# Reading a nanobody interface, one edit at a time

The surface covered here is a patch on a small archaeal DUF3303 domain-containing protein. Its middle is largely greasy, built from strand residues that include an isoleucine, a phenylalanine and a methionine. Around it run loops carrying lysines, arginines and a tyrosine. A binder therefore meets oily ground and positive charge side by side.

Target sequence: MSIYIDWARNPIIAKSQDEEKLSEFLIFLNKYGIKKHSIVMPDRETGGFILFLYQKIDEEIIDKWNEVNE

The binder is a nanobody, a single antibody domain that makes most of its contacts through three loops, CDR1 to CDR3. Residues are numbered sequentially along each chain, not by an antibody scheme.

Starting nanobody: EVQLVESGGGLVRAGGSLRLSCAASLRSSTLEILESGWFRQDPGKEREFVAAIISSDGYTSYPDSVKGRFTISKDNARNAVYLQMNNLKPEDTAVYYCAVLVLDPEDGSYNSYWGQGTQVTVSS

Predicted starting complex, target first:
Amino acid sequence: MSIYIDWARNPIIAKSQDEEKLSEFLIFLNKYGIKKHSIVMPDRETGGFILFLYQKIDEEIIDKWNEVNE
Amino acid sequence: EVQLVESGGGLVRAGGSLRLSCAASLRSSTLEILESGWFRQDPGKEREFVAAIISSDGYTSYPDSVKGRFTISKDNARNAVYLQMNNLKPEDTAVYYCAVLVLDPEDGSYNSYWGQGTQVTVSS
Repeated sequence: MSIYIDWARNPIIAKSQDEEKLSEFLIFLNKYGIKKHSIVMPDRETGGFILFLYQKIDEEIIDKWNEVNE
Repeated sequence: EVQLVESGGGLVRAGGSLRLSCAASLRSSTLEILESGWFRQDPGKEREFVAAIISSDGYTSYPDSVKGRFTISKDNARNAVYLQMNNLKPEDTAVYYCAVLVLDPEDGSYNSYWGQGTQVTVSS
């Protein structure tokens, strides 16, 4: 999976080595009304990219993302 | 609703330091700053991300161009965010803007606010 989500954090975080994939993920989330999020920024721990999600996300939405992207 | 005023810019020689400040005036005590950041811009170019701090856990992020030289911090009592800039280079010359992302929990509104910018000039 190209996007890793840490569900245990508050706020939830999403990480990827692929900046464009995170941007696509945000467009997907916005389609489902999930608009409260940080910008995509460099991830100091992995050298990739990270974003913060300030809104609860139904896991079903993530399941739909995964069906399309894997 | 939210007003941001940057200060601390100026002219400095390469290798020098500057500390930028950004004071936030919140119109309502219910407004919540979710994240704060600094951006910079040369004329005719897109704004470049410089630093961010996430309010909930204090996570900070920087691009490689400034990592190790710049530090973002905040003072919650004063609603202020700072950018400490060390070992400045001519390439750091730009207008620096602070920005905040604000949630109003009463109606769920979610907005970005920006300052008017402060000039930083680094001479060789």

On the target, Met41, Pro42, Asp43, Ile50 and Phe52 lie in strands, while Arg9, Asn10, Pro11, Lys35 to Ile39, Arg44 and Tyr54 lie in loops. In the starting model, CDR1 meets Ser38 and Tyr54, CDR2 covers the strands and reaches Arg9, and CDR3 lies along Lys35 to His37 and Tyr54. The structures and binding effects below were all predicted by computer, not determined by experiment.

Each mutant is compared with the parent, meaning the best design so far. An edit is carried forward only when its mutant becomes the new parent.

## 1. E35I

The E35I mutant is a poorer predicted binder than the parent, so Glu35 stays. This CDR1 residue touches the target's Ser38 and hydrogen-bonds to Tyr54. The model does not place Ile35 reliably, so its new contacts cannot be read. A likely factor is that isoleucine's side chain cannot form the hydrogen bond to Tyr54.

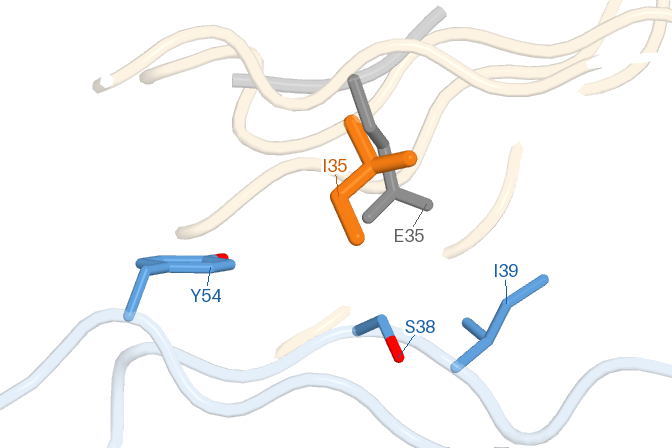
E35I beside target residues Ser38, Ile39 and Tyr54, with the old side chain in gray, the new one in orange and the target in blue. Dashes in these pictures mark polar contacts in a single prediction; the description keeps to bonds found in a majority of the models.

## 2. I54Y

With I54Y, in CDR2, the modelled interaction gets weaker, and the parent is unchanged. Ile54 rests against the target's Phe52, a greasy contact between greasy residues. Tyr54 of the binder has no dependable position in the model. Tyrosine is bulkier and carries a polar hydroxyl, which may suit this spot less well.

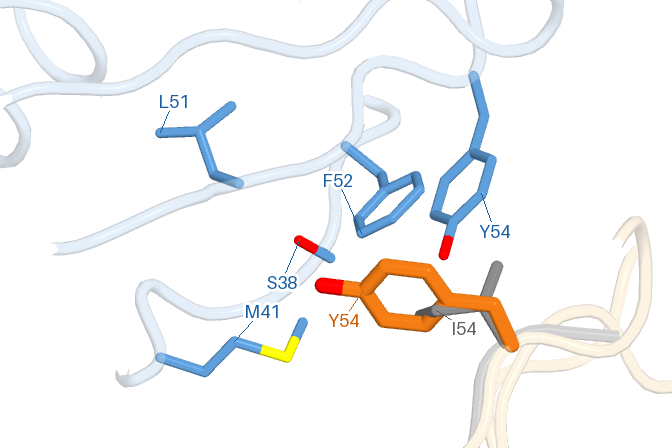
I54Y, laid onto the earlier design's pose, near target residues Ser38, Met41, Leu51, Phe52 and Tyr54.

## 3. G108D

G108D, in CDR3, is predicted to boost binding, and the mutant becomes the new parent. Gly108 has no side chain to offer; its backbone hydrogen-bonds to the target's Lys36. Asp108 forms a salt bridge with that same lysine instead. The pairing of opposite charges probably accounts for some of the gain.

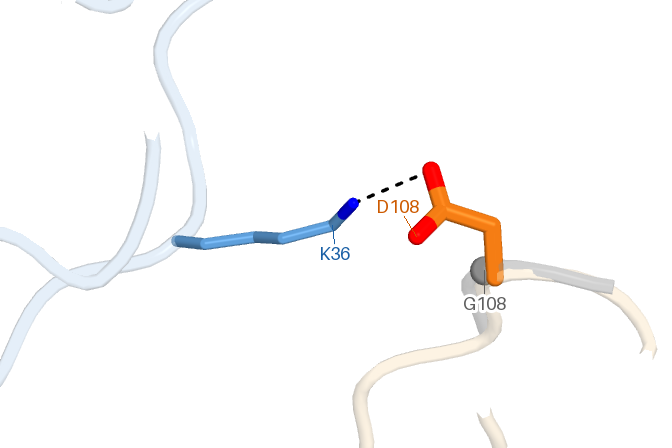
G108D beside target residue Lys36.

## 4. Y59R

For Y59R, in CDR2, the predicted effect is strongly negative, and Tyr59 is kept. In the parent, Tyr59 lies over the target's Ile50 and Phe52, and its side chain hydrogen-bonds to Asp43 and to the backbone of Arg44. The model gives no trustworthy placement for Arg59. The edit removes an aromatic ring from a greasy patch, which plausibly explains much of the harm.

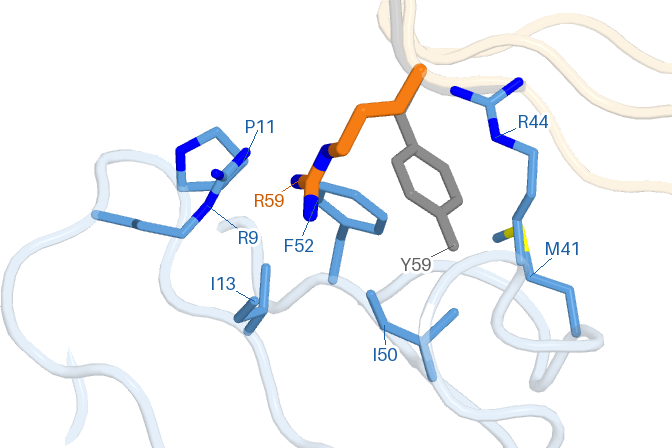
Y59R, laid onto the earlier design's pose, near target residues Arg9, Pro11, Ile13, Met41, Arg44, Ile50 and Phe52.

## 5. L101R

The L101R mutant is a better predicted binder and replaces the parent. Leu101, in CDR3, leans on the target's Tyr54. Arg101 gives up that contact, and its side chain hydrogen-bonds to the backbone of His37. Nearby, the binder's Tyr110 gains contact with Tyr54 but loses Lys35. The new hydrogen bond, which leucine could not make, is a reasonable candidate for the improvement.

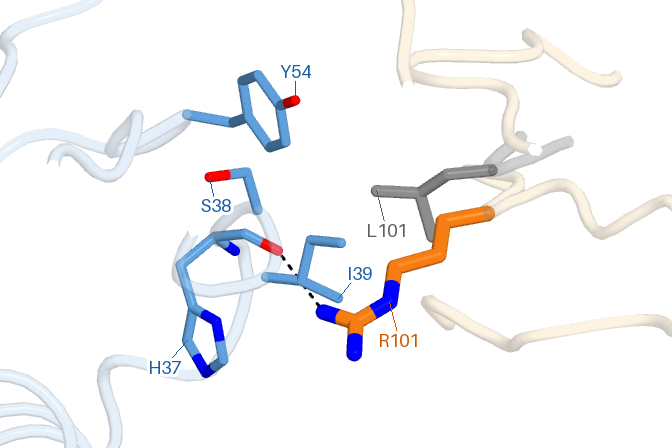
L101R beside target residues His37, Ser38, Ile39 and Tyr54.

## 6. E35F

E35F returns to the CDR1 position of the first mutant, and it is predicted to diminish binding; the parent keeps Glu35. Phe35 still touches the target's Ser38 and adds Ile39, but the hydrogen bond to Tyr54 is gone. Other contacts appear: the backbone of Leu34 bonds to Tyr54, Phe39 meets Ile39 and Tyr110 meets Lys35. These evidently do not compensate in the prediction, perhaps because phenylalanine cannot replace glutamate's polar contact.

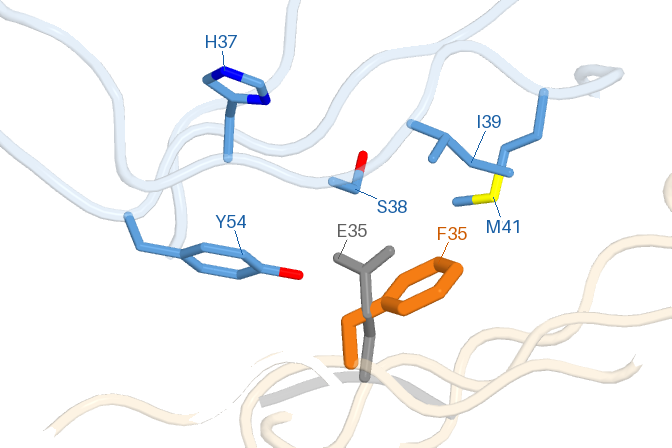
E35F beside target residues His37, Ser38, Ile39, Met41 and Tyr54.

## 7. E35F + R101E

Combining E35F with R101E gives a poorer predicted binder than the parent, and neither edit is kept. Phe35 sits against the target's Ile39, without Glu35's contacts to Ser38 and Tyr54. Glu101 loses the hydrogen bond that Arg101 makes to the backbone of His37, and has only slight contact with His37, Ser38 and Ile39. Phe39 gains Ile39, while Tyr59 loses Arg44. E35F alone was also unfavorable, but the share due to R101E cannot be separated out.

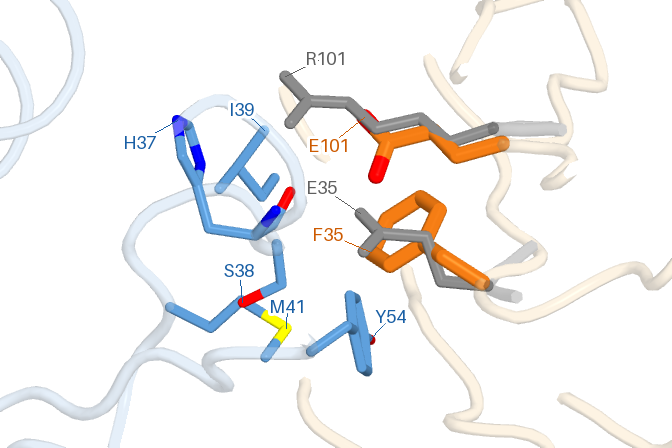
E35F and R101E beside target residues His37, Ser38, Ile39, Met41 and Tyr54.

## 8. E35Q + L103I

E35Q, in CDR1, and L103I, in CDR3, together make the modelled interaction weaker, so the parent stands. Yet Gln35 keeps both the contact with the target's Ser38 and the hydrogen bond to Tyr54. Ile103 still touches Lys36, as Leu103 did, and Tyr110 even gains Lys35. The contacts do not explain this result, and nothing here shows which edit matters more.

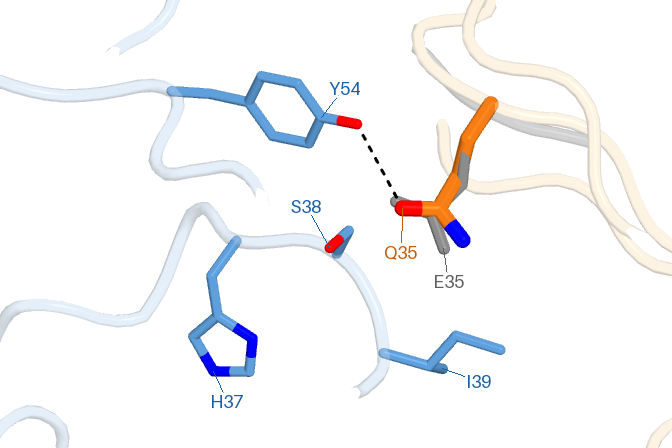
E35Q beside target residues His37, Ser38, Ile39 and Tyr54.

## 9. L34F + D108A

The pair L34F and D108A is predicted to diminish binding severely, and both edits are dropped. In the parent, Leu34 of CDR1 lies against the target's Tyr54, and Asp108 holds its salt bridge with Lys36. Neither new side chain is placed reliably. Alanine has no charge with which to keep that salt bridge, but the pair cannot show how much of the loss this causes.

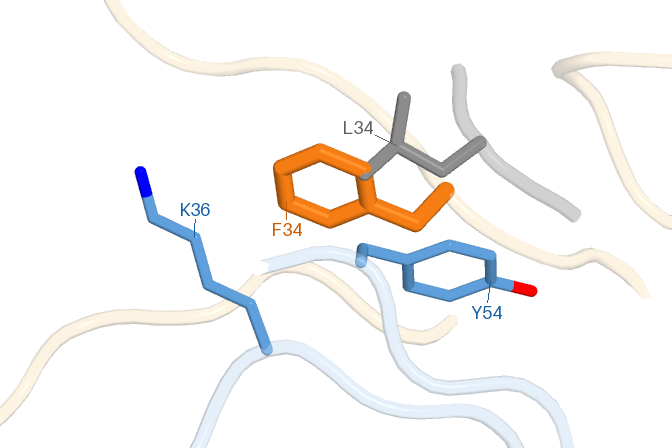
L34F near target residues Lys36 and Tyr54.

## 10. S61W

S61W, in CDR2, gives a far poorer predicted binder, and Ser61 remains in the parent. This small residue touches the target's Met41, and its side chain hydrogen-bonds to the backbone of Pro42. No reliable position emerges for Trp61. Tryptophan is much larger than serine, so crowding is a plausible cause.

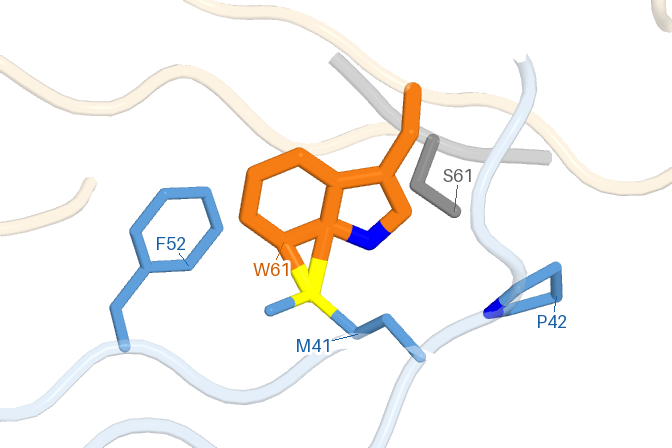
S61W near target residues Met41, Pro42 and Phe52.

## 11. L34D

With L34D, the modelled interaction gets much weaker, and the parent keeps Leu34. That leucine's contact is with the ring of the target's Tyr54. The model cannot settle where Asp34 goes. Replacing a greasy side chain with a charged one probably costs the contact with the ring.

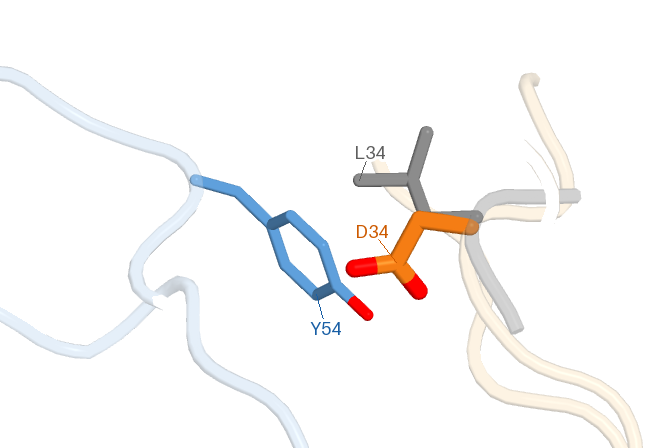
L34D, laid onto the earlier design's pose, near target residue Tyr54.

## 12. Y59G

The predicted effect of Y59G is strongly negative, so the parent is again unchanged. Here Tyr59 covers the target's Arg44, Ile50 and Phe52 and hydrogen-bonds to the backbone of Arg44. Glycine has no side chain to do any of this, and its position in the model is uncertain. As with Y59R, the missing aromatic ring is a likely reason.

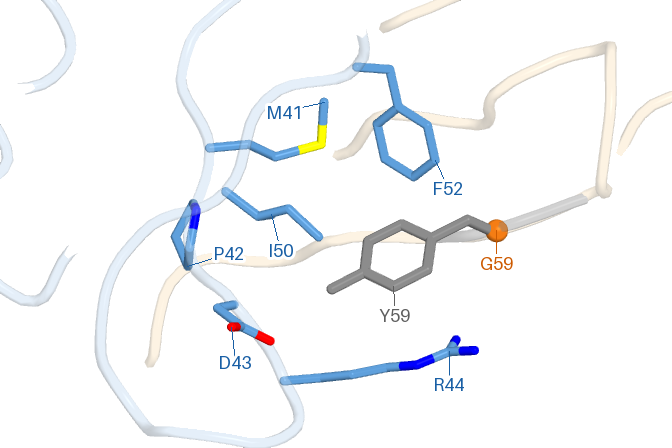
Y59G, laid onto the earlier design's pose, near target residues Met41, Pro42, Asp43, Arg44, Ile50 and Phe52.

## 13. R101W

R101W leaves predicted binding about the same, and the parent retains Arg101. Trp101 exchanges the hydrogen bond to the backbone of His37 for contact with the target's Ile39. Phe39 also gains Ile39, while Glu35 loses its hydrogen bond to Tyr54. Greasy contact may roughly offset the lost polar ones.

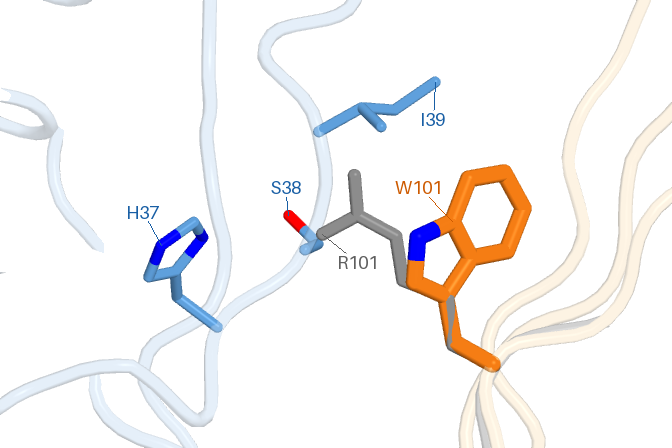
R101W beside target residues His37, Ser38 and Ile39.

## 14. T60E

T60E, in CDR2, has almost no predicted effect, and the edit is not carried forward. Thr60 has only a marginal contact with the target's Arg44 in this parent, and so does Glu60. Opposite charges could attract here, but the model shows no salt bridge, which fits the flat result.

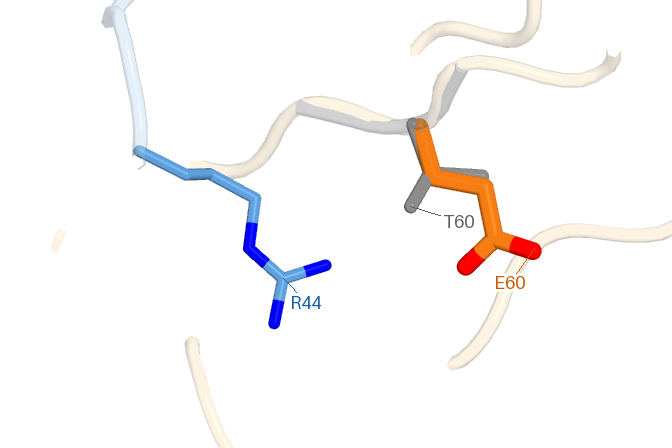
T60E beside target residue Arg44.

## 15. S56K

The S56K mutant is a better predicted binder and becomes the parent. Ser56, in CDR2, only grazes the target's Pro11. Lys56 lies against both Asn10 and Pro11. Elsewhere, Ala52 gains Met41 and Tyr110 gains Lys35. The longer side chain probably helps by covering more of the target at this edge.

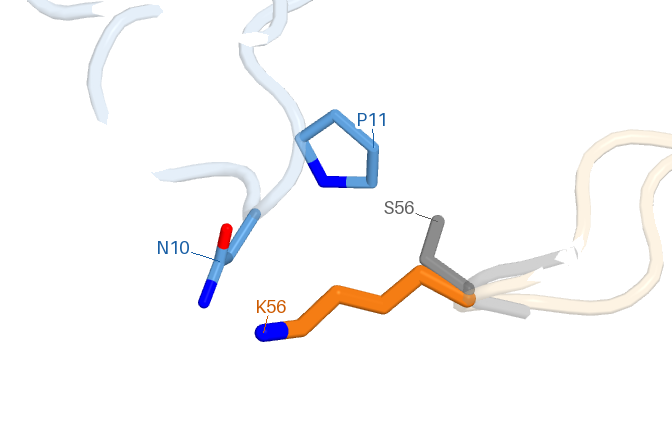
S56K beside target residues Asn10 and Pro11.

## 16. S109D

S109D, in CDR3, leaves the modelled interaction essentially unchanged, and the parent keeps Ser109. Neither Ser109 nor Asp109 has a lasting contact with the target. A negative charge might be expected to favor a surface rich in lysine, but without a steady partner it appears to add little.

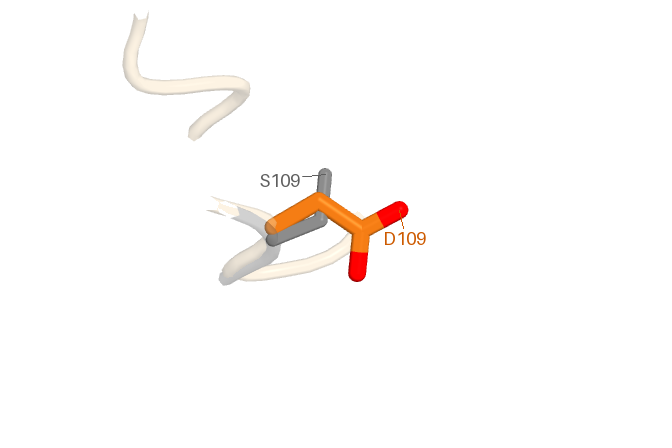
S109D, with no target residue close enough to be drawn.

## 17. I54L + Y110K

I54L and Y110K together make a far poorer predicted binder, and both are discarded. Leu54 keeps the target's Phe52 and adds Ser38 and Met41. Lys110, however, has no steady contact, whereas Tyr110 touches Lys35, Lys36 and Tyr54 and hydrogen-bonds to the backbone of His37. There are gains, including a salt bridge from Glu32 to Lys36, but Leu34 loses Tyr54, Glu35 loses its hydrogen bond there and Phe49 loses Ile39. Lysine near two target lysines suggests repulsion, though the pair does not isolate its effect.

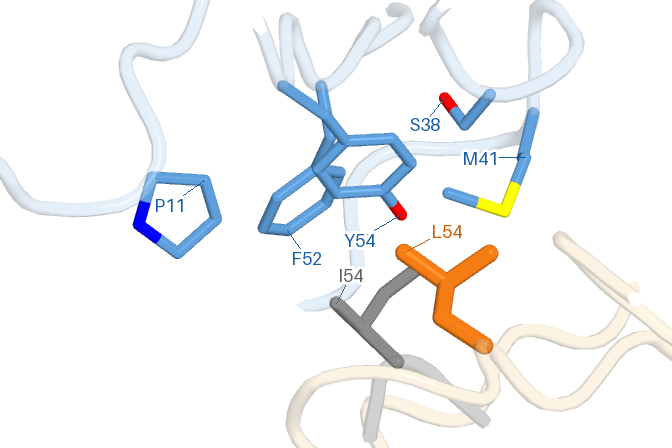
I54L near target residues Pro11, Ser38, Met41, Phe52 and Tyr54.

## 18. L34M + I54A

For L34M with I54A, the predicted effect is strongly negative, and the parent survives intact. Leu34 covers the target's Tyr54, and Ile54 covers Phe52. Neither replacement has a dependable position. Alanine is smaller than isoleucine and would probably cover less of Phe52, but the two edits cannot be judged separately.

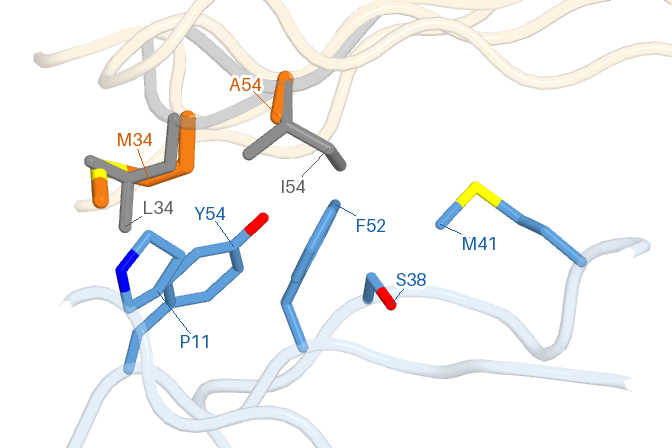
L34M and I54A near target residues Pro11, Ser38, Met41, Phe52 and Tyr54.

## 19. L34A + Y110I

L34A and Y110I together are predicted to boost binding, and both enter the new parent. Ala34 still touches the target's Tyr54. Ile110 keeps Lys36 and Tyr54 but gives up Lys35 and the hydrogen bond to the backbone of His37. Around them, Glu35 and Leu103 gain contact with Tyr54 and Arg101 gains Ile39, while Asp108 loses its salt bridge with Lys36. Closer greasy contact around Tyr54 may outweigh the polar losses, but credit cannot be divided between the edits.

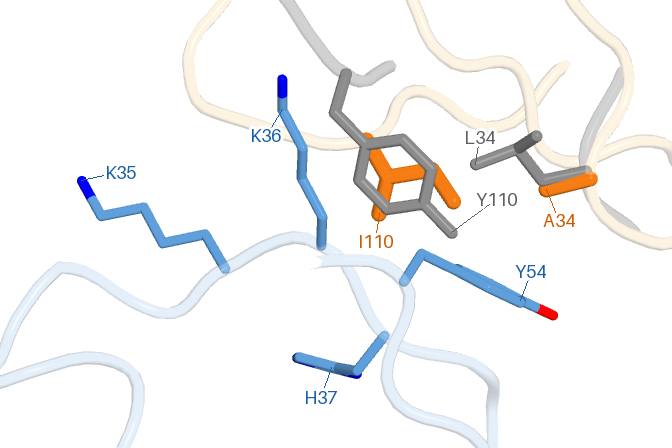
L34A and Y110I beside target residues Lys35, Lys36, His37 and Tyr54.

## The design that emerges

The last mutant is the best of the series, and its modelled interaction is far stronger than the starting design's. It carries L34A, S56K, L101R, G108D and Y110I.

Final nanobody: EVQLVESGGGLVRAGGSLRLSCAASLRSSTLEIAESGWFRQDPGKEREFVAAIISKDGYTSYPDSVKGRFTISKDNARNAVYLQMNNLKPEDTAVYYCAVRVLDPEDDSINSYWGQGTQVTVSS

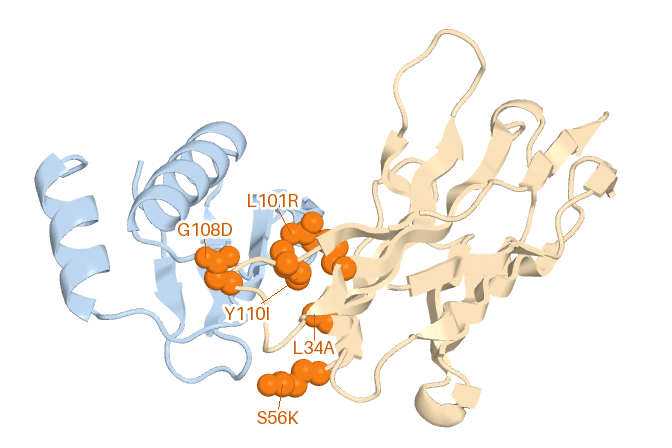
The whole final complex, with the target in pale blue, the binder in pale orange and the side chains that differ from the start as orange spheres.

## What this target wants from a binder

Over the greasy strands, the predictions favor an aromatic residue at 59: both arginine and glycine are strongly unfavorable there. Isoleucine at 54 covers Phe52, and no replacement tried does better, although leucine and alanine were tested only in pairs. Position 61 favors a small, polar serine over bulky tryptophan.

Around Tyr54, glutamate at 35 is the safest choice. Isoleucine and phenylalanine are both predicted to weaken binding, and glutamine did so alongside a second edit. Position 34 appears to accept a small, nonpolar side chain, since alanine works together with Y110I; aspartate should be avoided.

Along the lysine-bearing loop, an acid at 108 helped when introduced, though its salt bridge is absent from the final model. Position 110 favors a side chain that can lie against Lys36 and Tyr54. Isoleucine did well in its pair, while lysine belonged to a strongly unfavorable one. At 101, arginine improves on leucine and tryptophan roughly matches it, so more than one chemistry seems to serve.

At the edge, a long side chain at 56 is favored for reaching Asn10 and Pro11. Edits at 60 and 109 changed little, a reminder that a well-chosen charge needs a partner within reach. One possible weakness remains: the binder's Lys67 lies close to the target's Arg44, placing like charges together.